# A nanobody against a PemK/MazF family toxin

The target was a PemK/MazF family toxin from a type II toxin-antitoxin system of Chloroflexota. The site comprised strand residues L10, P12, T21–P25, V87 and H88, and loop residues A20, T47–V50 and L68–P71.

Target sequence: MPSSRGDVILVPFPFSDLSATKVRPAVVISSAEYGAALPDLLLAAITSRVNRPGPFDLQLEDWLAAGLLFPSALKPVIATIDPARVVHTIGRLSERDLAAVDSILRRALDL

Starting nanobody: DVQLQASGGGSVQAGGSLRLSCVASQNIGNMYQTGWYRQVPGSQRERVALIDDDETPYAGSVEGRFTISRDNAKNSIYLQMNNLKPEDSAVYYCRAELAKVYWGQGTQVTVSS

The two are predicted to dock like this:
């Protein structure tokens, strides 16, 4: 199924611990154009560790509406994953949170 | 589907301790936000303790008294409850998420004055 940028999904998150099989939330950041051309999703990690924010962490304003149980932040930790590994969709970022994600990613990637 | 089997409840006097256990039918280490909720009749379930990635958030009313732990080899999560108070009386449900949120059947904790 085509990815939808802004979806909050539950995935086995591999890039911080390659042996890990833990399921964690992430935001789909790949565009529709990317998904039409390539089989994989580009994701950014979500964390509930908001009391010790990293320098490019983005605290989500509407985390509850997005399907998350705790105040949460997007981390600028990006991974590629096979869509078949998506466990399910938890929800979707609000428009203002997704706009903030666009802004922080542009800064992190110097675009 | 995931089955969660809760046990360890009982009756104790205030100041006492209990240890709750929850055994999962699948690898609990792969699951999202494993832990415990509790419910008093007439109220909604409230979060007690969850294992959430690198954090273990507790409800403020139990912090310092309750400890959650996980044993992946036994597919189990535990809740050590110390210095129990009458306000801790409730049905305790274990919880984990994978394809959906799964709940255990509940175990009753009753703390008398």
């Amino acid at each position: 199924m085509p990815s939808s940028r802004g979806d909050v999904i539950l995935v086995p998150f591999p890039f911080s611990d390659l042996s890990a099989t833990k399921v964690r939330p992430a935001v789909v950041i790949s565009s529709a154009e990317y998904g039409a051309a390539l089989p994989d999703l580009l994701l950014a990690a979500i964390t509930s560790r908001v009391n010790r924010p990293g320098p490019f962490d983005l605290q989500l304003e509407d985390w509850l509406a997005a399907g998350l149980l705790f105040p949460s932040a997007l981390k600028p930790v990006i991974a590629t994953i096979d869509p078949a590994r998506v466990v399910h969709t938890i929800g979707r970022l609000s428009e203002r949170d997704l706009a903030a994600v666009d802004s922080i990613l542009r800064r992190a990637l110097d675009l | 589907d995931v089955q969660l089997q809760a046990s360890g409840g009982g009756s104790v006097q205030a100041g006492g301790s209990l240890r709750l256990s929850c055994v999962a039918s699948q690898n609990i280490g792969n699951m999202y936000q494993t832990g415990w909720y509790r419910q008093v009749p007439g109220s909604q379930r409230e979060r007690v303790a969850l294992i959430d990635d690198d954090e273990t958030p507790y409800a403020g009313s139990v912090e310092g008294r309750f400890t959650i732990s996980r044993d992946n080899a036994k597919n189990s999560i535990y809740l050590q409850m110390n210095n129990l108070k009458p306000e801790d009386s409730a049905v305790y449900y274990c919880r984990a998420e994978l394809a959906k949120v799964y709940w255990g059947q509940g175990t009753q904790v009753t703390v008398s004055s």

Numbering runs sequentially along each chain, without an antibody scheme. Every structure and binding outcome here was computed rather than measured.

## The CDRs across the site

The first variant carried N30R+P57V+A99Y, an edit in each CDR of a nanobody that had no reliably modelled placement. Its complex was predicted to be tighter, and it became the incumbent. Binder R30 hydrogen-bonded to the backbone of target T21 and paired backbones with V23, while V57 lay against target F70 and Y99 against V87. The edits' separate shares were unknown.

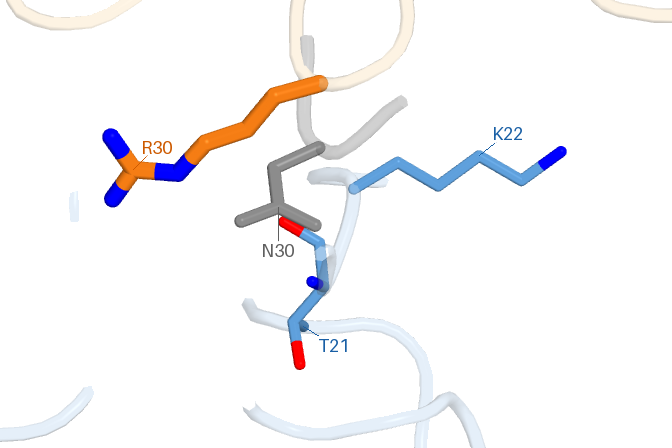
N30R beside target T21 and K22, with the old side chain gray, the new one orange and target residues blue. Here and below, any dashes link polar atoms that lie close in one sampled model; a bond that most other predictions lack is treated as absent in the text.

D53Y+V57L+Y99H changed those F70 and V87 partners, along with D53, which formed salt bridges to target K22 and R24. In simulations it bound far less favorably than the incumbent and had no dependable pose. Losing an acid opposite basic residues was a plausible cause, though not isolated.

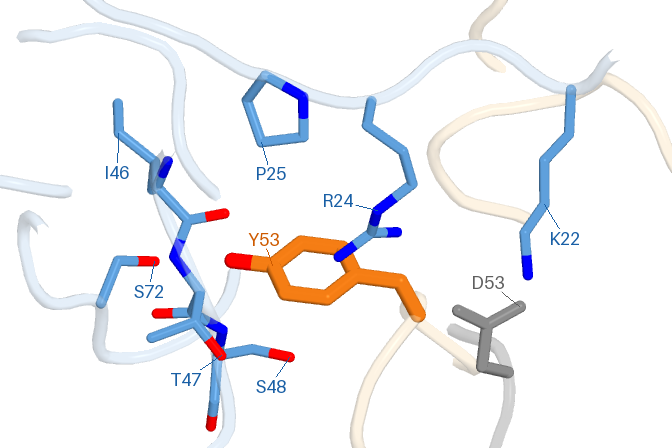
D53Y laid onto the earlier pose, near target K22, R24 and S48.

Consider L50I+D52A+Y99I. Binder L50 had touched target L69 and F70, D52 had engaged R24, S48 and F70, and Y99 had met V87. Predicted affinity fell sharply, and the placement became uncertain. Alanine could keep neither the salt bridge to R24 nor the hydrogen bond to S48, but the other edits may also have mattered.

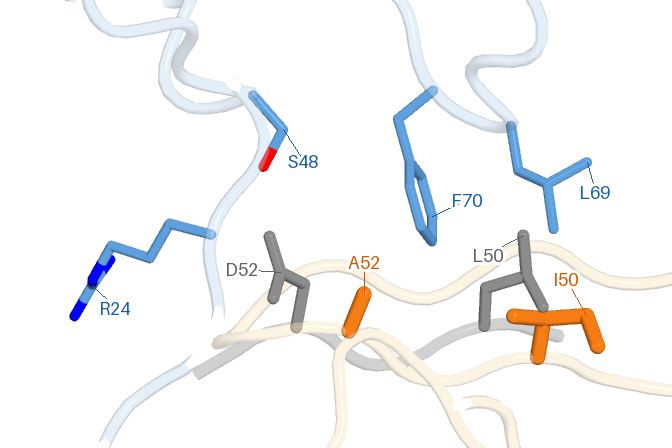
D52A and L50I with target R24, S48, L69 and F70.

## CDR3 against the strands

L98I altered the binder leucine resting on target V23. The complex was predicted to be looser than the incumbent's, with no trustworthy pose. Since the residues are isomers, shape probably mattered: isoleucine branches closer to the backbone.

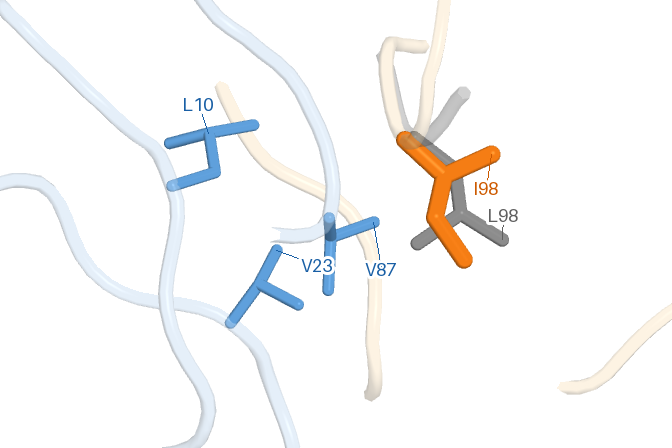
L98I laid onto the earlier pose, with target L10, V23 and V87.

E97R reversed the charge of a binder residue that lay against target H88 and hydrogen-bonded to it. In simulations this variant bound far less favorably, and no convincing pose emerged. The lost bond may have mattered in this background, though that was no general verdict on arginine.

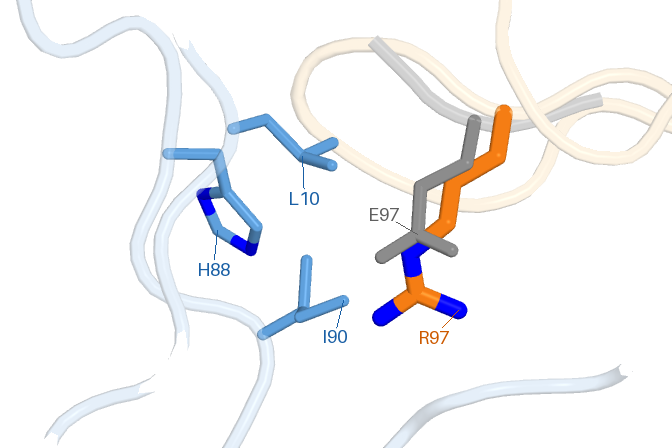
E97R with target L10, H88 and I90.

## The target's loops

Next came Q33Y, at a CDR1 glutamine that touched target L69 and F70 and hydrogen-bonded to the L69 backbone. Predicted affinity was about unchanged, and the incumbent stayed. Tyrosine kept those contacts and reached L68, but binder D52 lost its hydrogen bond to S48, perhaps cancelling the gain.

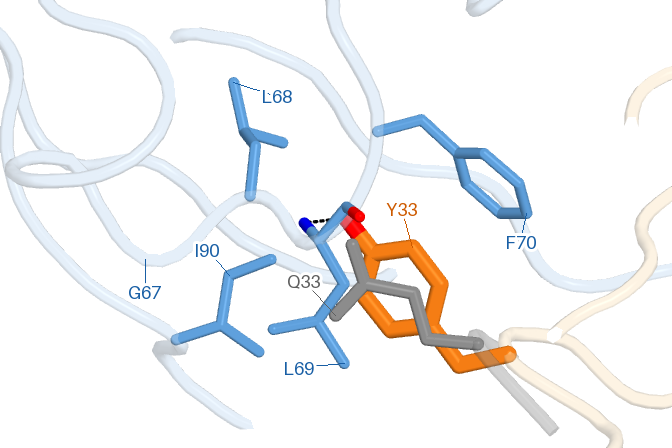
Q33Y with target L68, L69 and F70.

E55N removed a CDR2 charge lying against target R49 and F70. The complex was predicted to be tighter, making this the incumbent. N55 stayed on F70 and hydrogen-bonded to S48, including its backbone, although binder L50 slipped off F70. The shorter amide, able to donate as well as accept hydrogen bonds, apparently suited this loop.

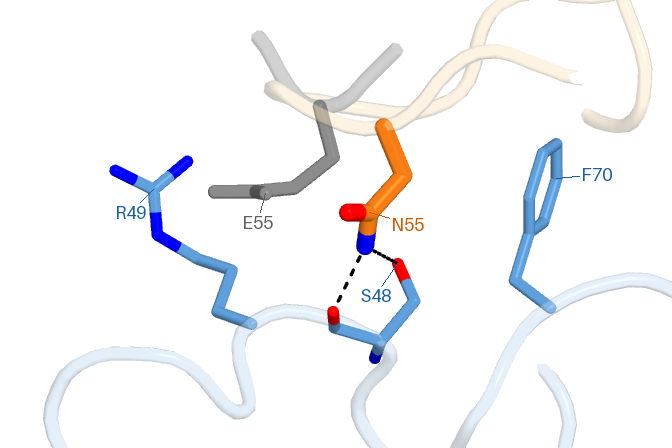
E55N with target S48, R49 and F70.

## CDR1 and the flanking positions

K100R changed a CDR3 lysine with no persistent target contact. In simulations it bound about as favorably as the incumbent and was not kept. Arginine only grazed target V87, and binder D54 lost its salt bridge to R49. A charge-preserving edit at the rim seemed to offer little.

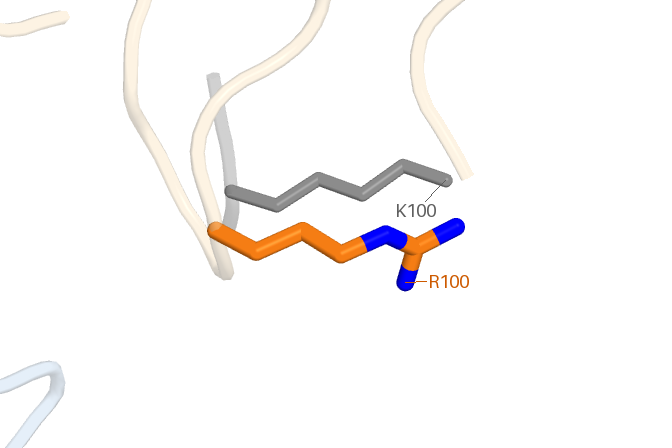
K100R, with no target residue close enough to draw.

Consider R30S+Y32R+I51L. Binder R30 had run along target S19–V23, Y32 had lain on L10, P25 and I90, and I51 had no stable contact. Predicted affinity dropped steeply, leaving no credible pose. Shortening R30 or placing a charge on that hydrophobic patch could each have been responsible.

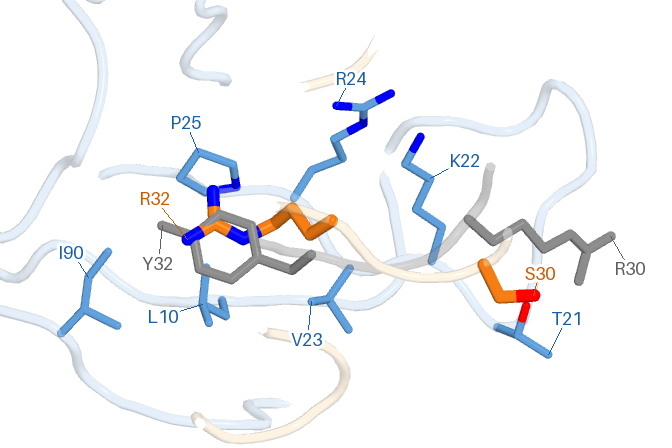
Y32R and R30S with target L10, T21–P25 and I90.

Q33Y was then tried with N55 present, the glutamine now touching only target L69. This complex was predicted to be looser than the incumbent's. Tyrosine again covered L68–F70 and bonded to the L69 backbone, and binder L50 gained contact with L69 and F70, but N55 lost a hydrogen bond to S48. Both tyrosine variants thus disturbed bonding to S48; the contacts did not explain their different outcomes.

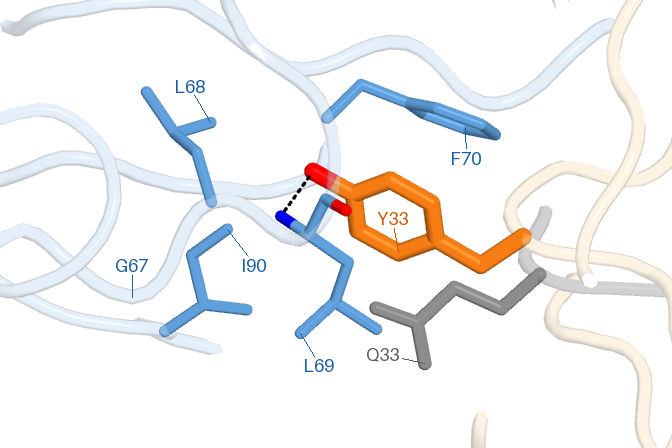
Q33Y in the N55 background, with target L68, L69 and F70.

M31F enlarged a CDR1 residue that had no lasting contact with the target. In simulations the variant bound far less favorably and could not be placed reliably. The contacts offered no explanation.

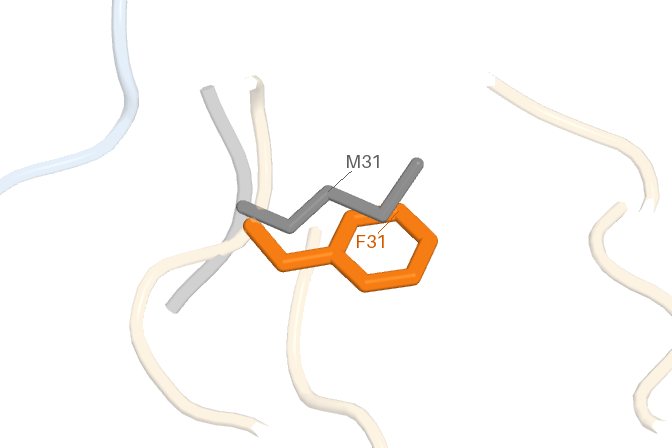
M31F, with no target residue within drawing range.

M31F+D52S+E97R paired that edit with changes to binder D52, then touching target F70, and E97, which lay on L10 and hydrogen-bonded to H88. Predicted affinity rose greatly, and this became the incumbent. The backbone of binder G29, R30 and F31 now hydrogen-bonded to target R24, and Y32 bonded to the L69 backbone. S52 kept F70 and bonded to S48, while R97 lay on L10 and H88. The D53–K22 and D54–R49 salt bridges and the N55–S48 bond were lost.

M31F and E97R had each fared much worse alone, and D52S was never tested alone, so no single edit could take the credit. Together they may have let CDR1 settle differently against R24.

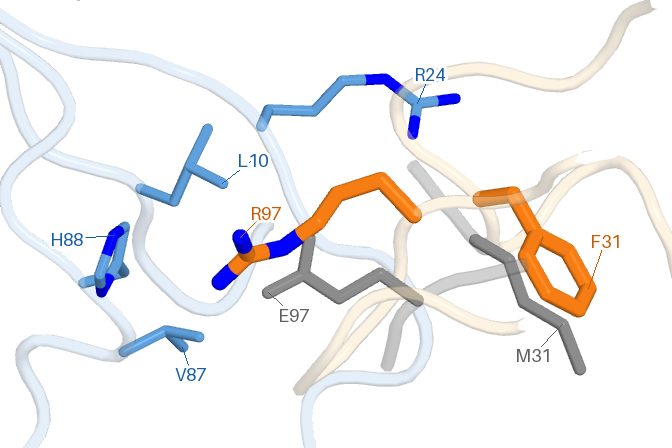
E97R and M31F with target L10, R24, V87 and H88.

## The contacts around V23 and S48

Y32K+D54Q+L98F changed binder Y32, which spanned target L10, P25, L69 and F70; D54, which bonded to S48 and touched R49; and L98, on V23. The complex was predicted to be far looser, with no settled pose. As with Y32R, a charge on a nonpolar surface was suspect, but neither edit was tested alone.

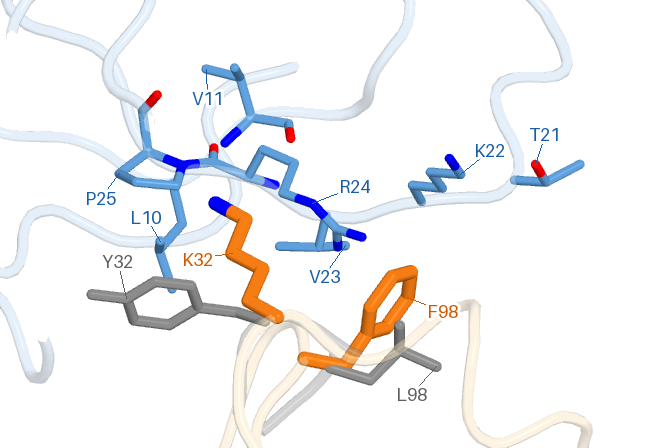
Y32K and L98F laid onto the earlier pose, with target L10, V23 and P25.

R30L replaced the arginine that lay on target T21 and bonded to its backbone, while its own backbone engaged V23 and R24. In simulations it bound far less favorably, without a reliable pose. Leucine's side chain cannot hydrogen-bond, which suggested that arginine's reach and polar tip helped anchor CDR1.

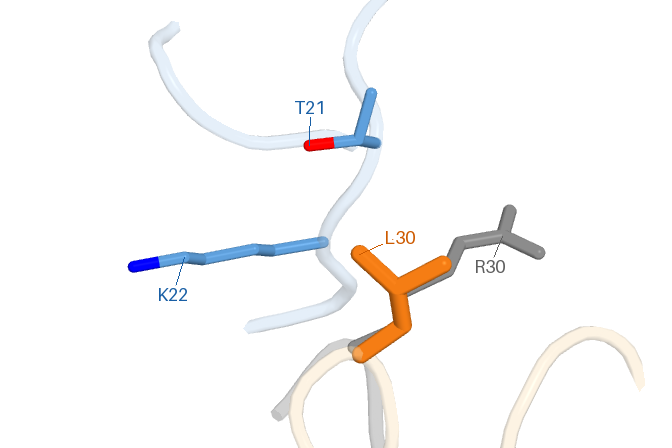
R30L laid onto the earlier pose, beside target T21 and K22.

Consider N55G+R97E+L98G. Binder N55 by now only brushed target S48, V50, F70 and P71, whereas R97 rested on L10 and H88, and L98 on V23. Predicted affinity was much lower, and the pose uncertain. Stripping the side chain from V23 probably hurt, though the reversal at 97 and the glycines' flexibility could also have contributed.

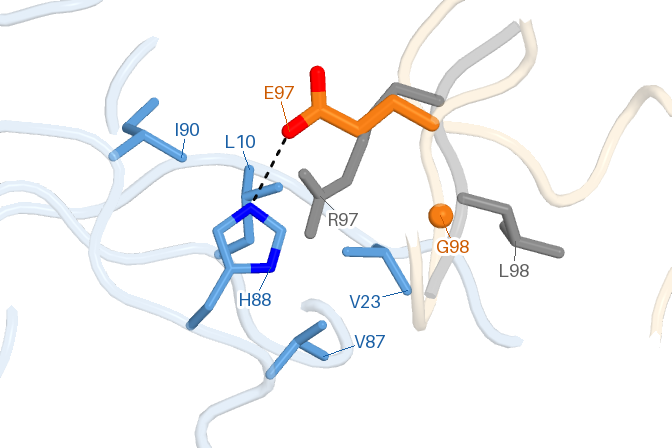
R97E and L98G with target L10, V23, V87 and H88.

S52P replaced the serine that bonded to target S48 and touched F70. The complex was predicted to be far looser and had no dependable geometry. Proline lacks a hydroxyl and a backbone NH and restricts the chain, any of which might have unsettled CDR2.

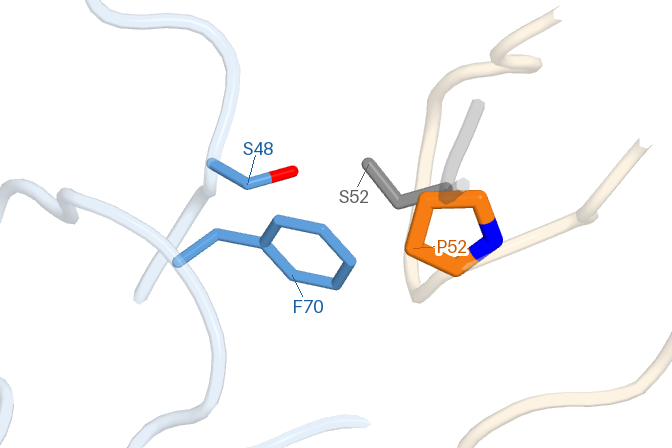
S52P with target S48 and F70.

I51V+S52N+Y99K changed that serine again, with binder I51, which skimmed target F70, and Y99, which covered V23 and V87. In simulations it bound far less favorably than the incumbent. V51 and N52 kept their predecessors' contacts, but K99 left V23 and only grazed V87. Binder D53 regained target K22, while G29 lost R24 and R30 lost T21. Losing the aromatic cover and loosening CDR1 seemed the likeliest causes.

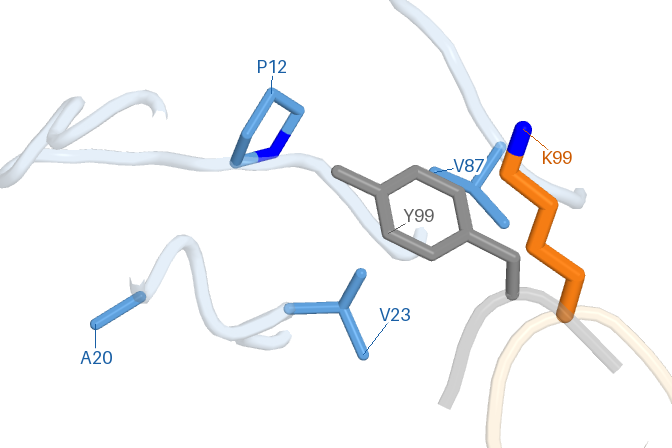
Y99K with target P12, A20, V23 and V87.

## What the target wants

The best design carried N30R+M31F+D52S+E55N+P57V+E97R+A99Y. It had a confidently modelled interface and was predicted to bind far better than the start.

Final nanobody: DVQLQASGGGSVQAGGSLRLSCVASQNIGRFYQTGWYRQVPGSQRERVALISDDNTVYAGSVEGRFTISRDNAKNSIYLQMNNLKPEDSAVYYCRARLYKVYWGQGTQVTVSS

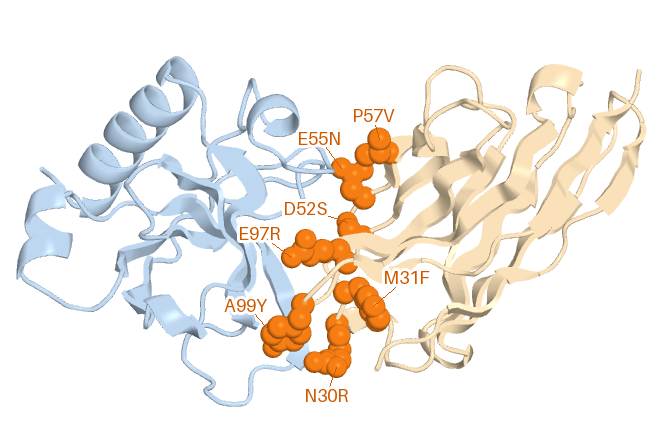
The final complex, with the target pale blue, the binder pale orange and side chains that differ from the start as orange spheres.

The predictions favored a CDR1 whose backbone bonded to target V23 and R24, with arginine at binder position 30 reaching T21 and tyrosine at 32 covering L10, P25, L69 and F70. In CDR2 they favored an acid at 53 opposite R24, small polar residues at 52 and 54 for S48, asparagine over glutamate at 55, and nonpolar L50 and V57 against F70. In CDR3 they favored leucine at 98 and tyrosine at 99 over V23 and V87. F31, S52 and R97 were supported only as a set.

They argued against leucine at 30, proline at 52 and isoleucine at 98, and, less directly, against positive charges at 32 or 99. Tyrosine at 33 added contacts without any predicted benefit, and an edit's effect alone could be a poor guide to its effect in combination.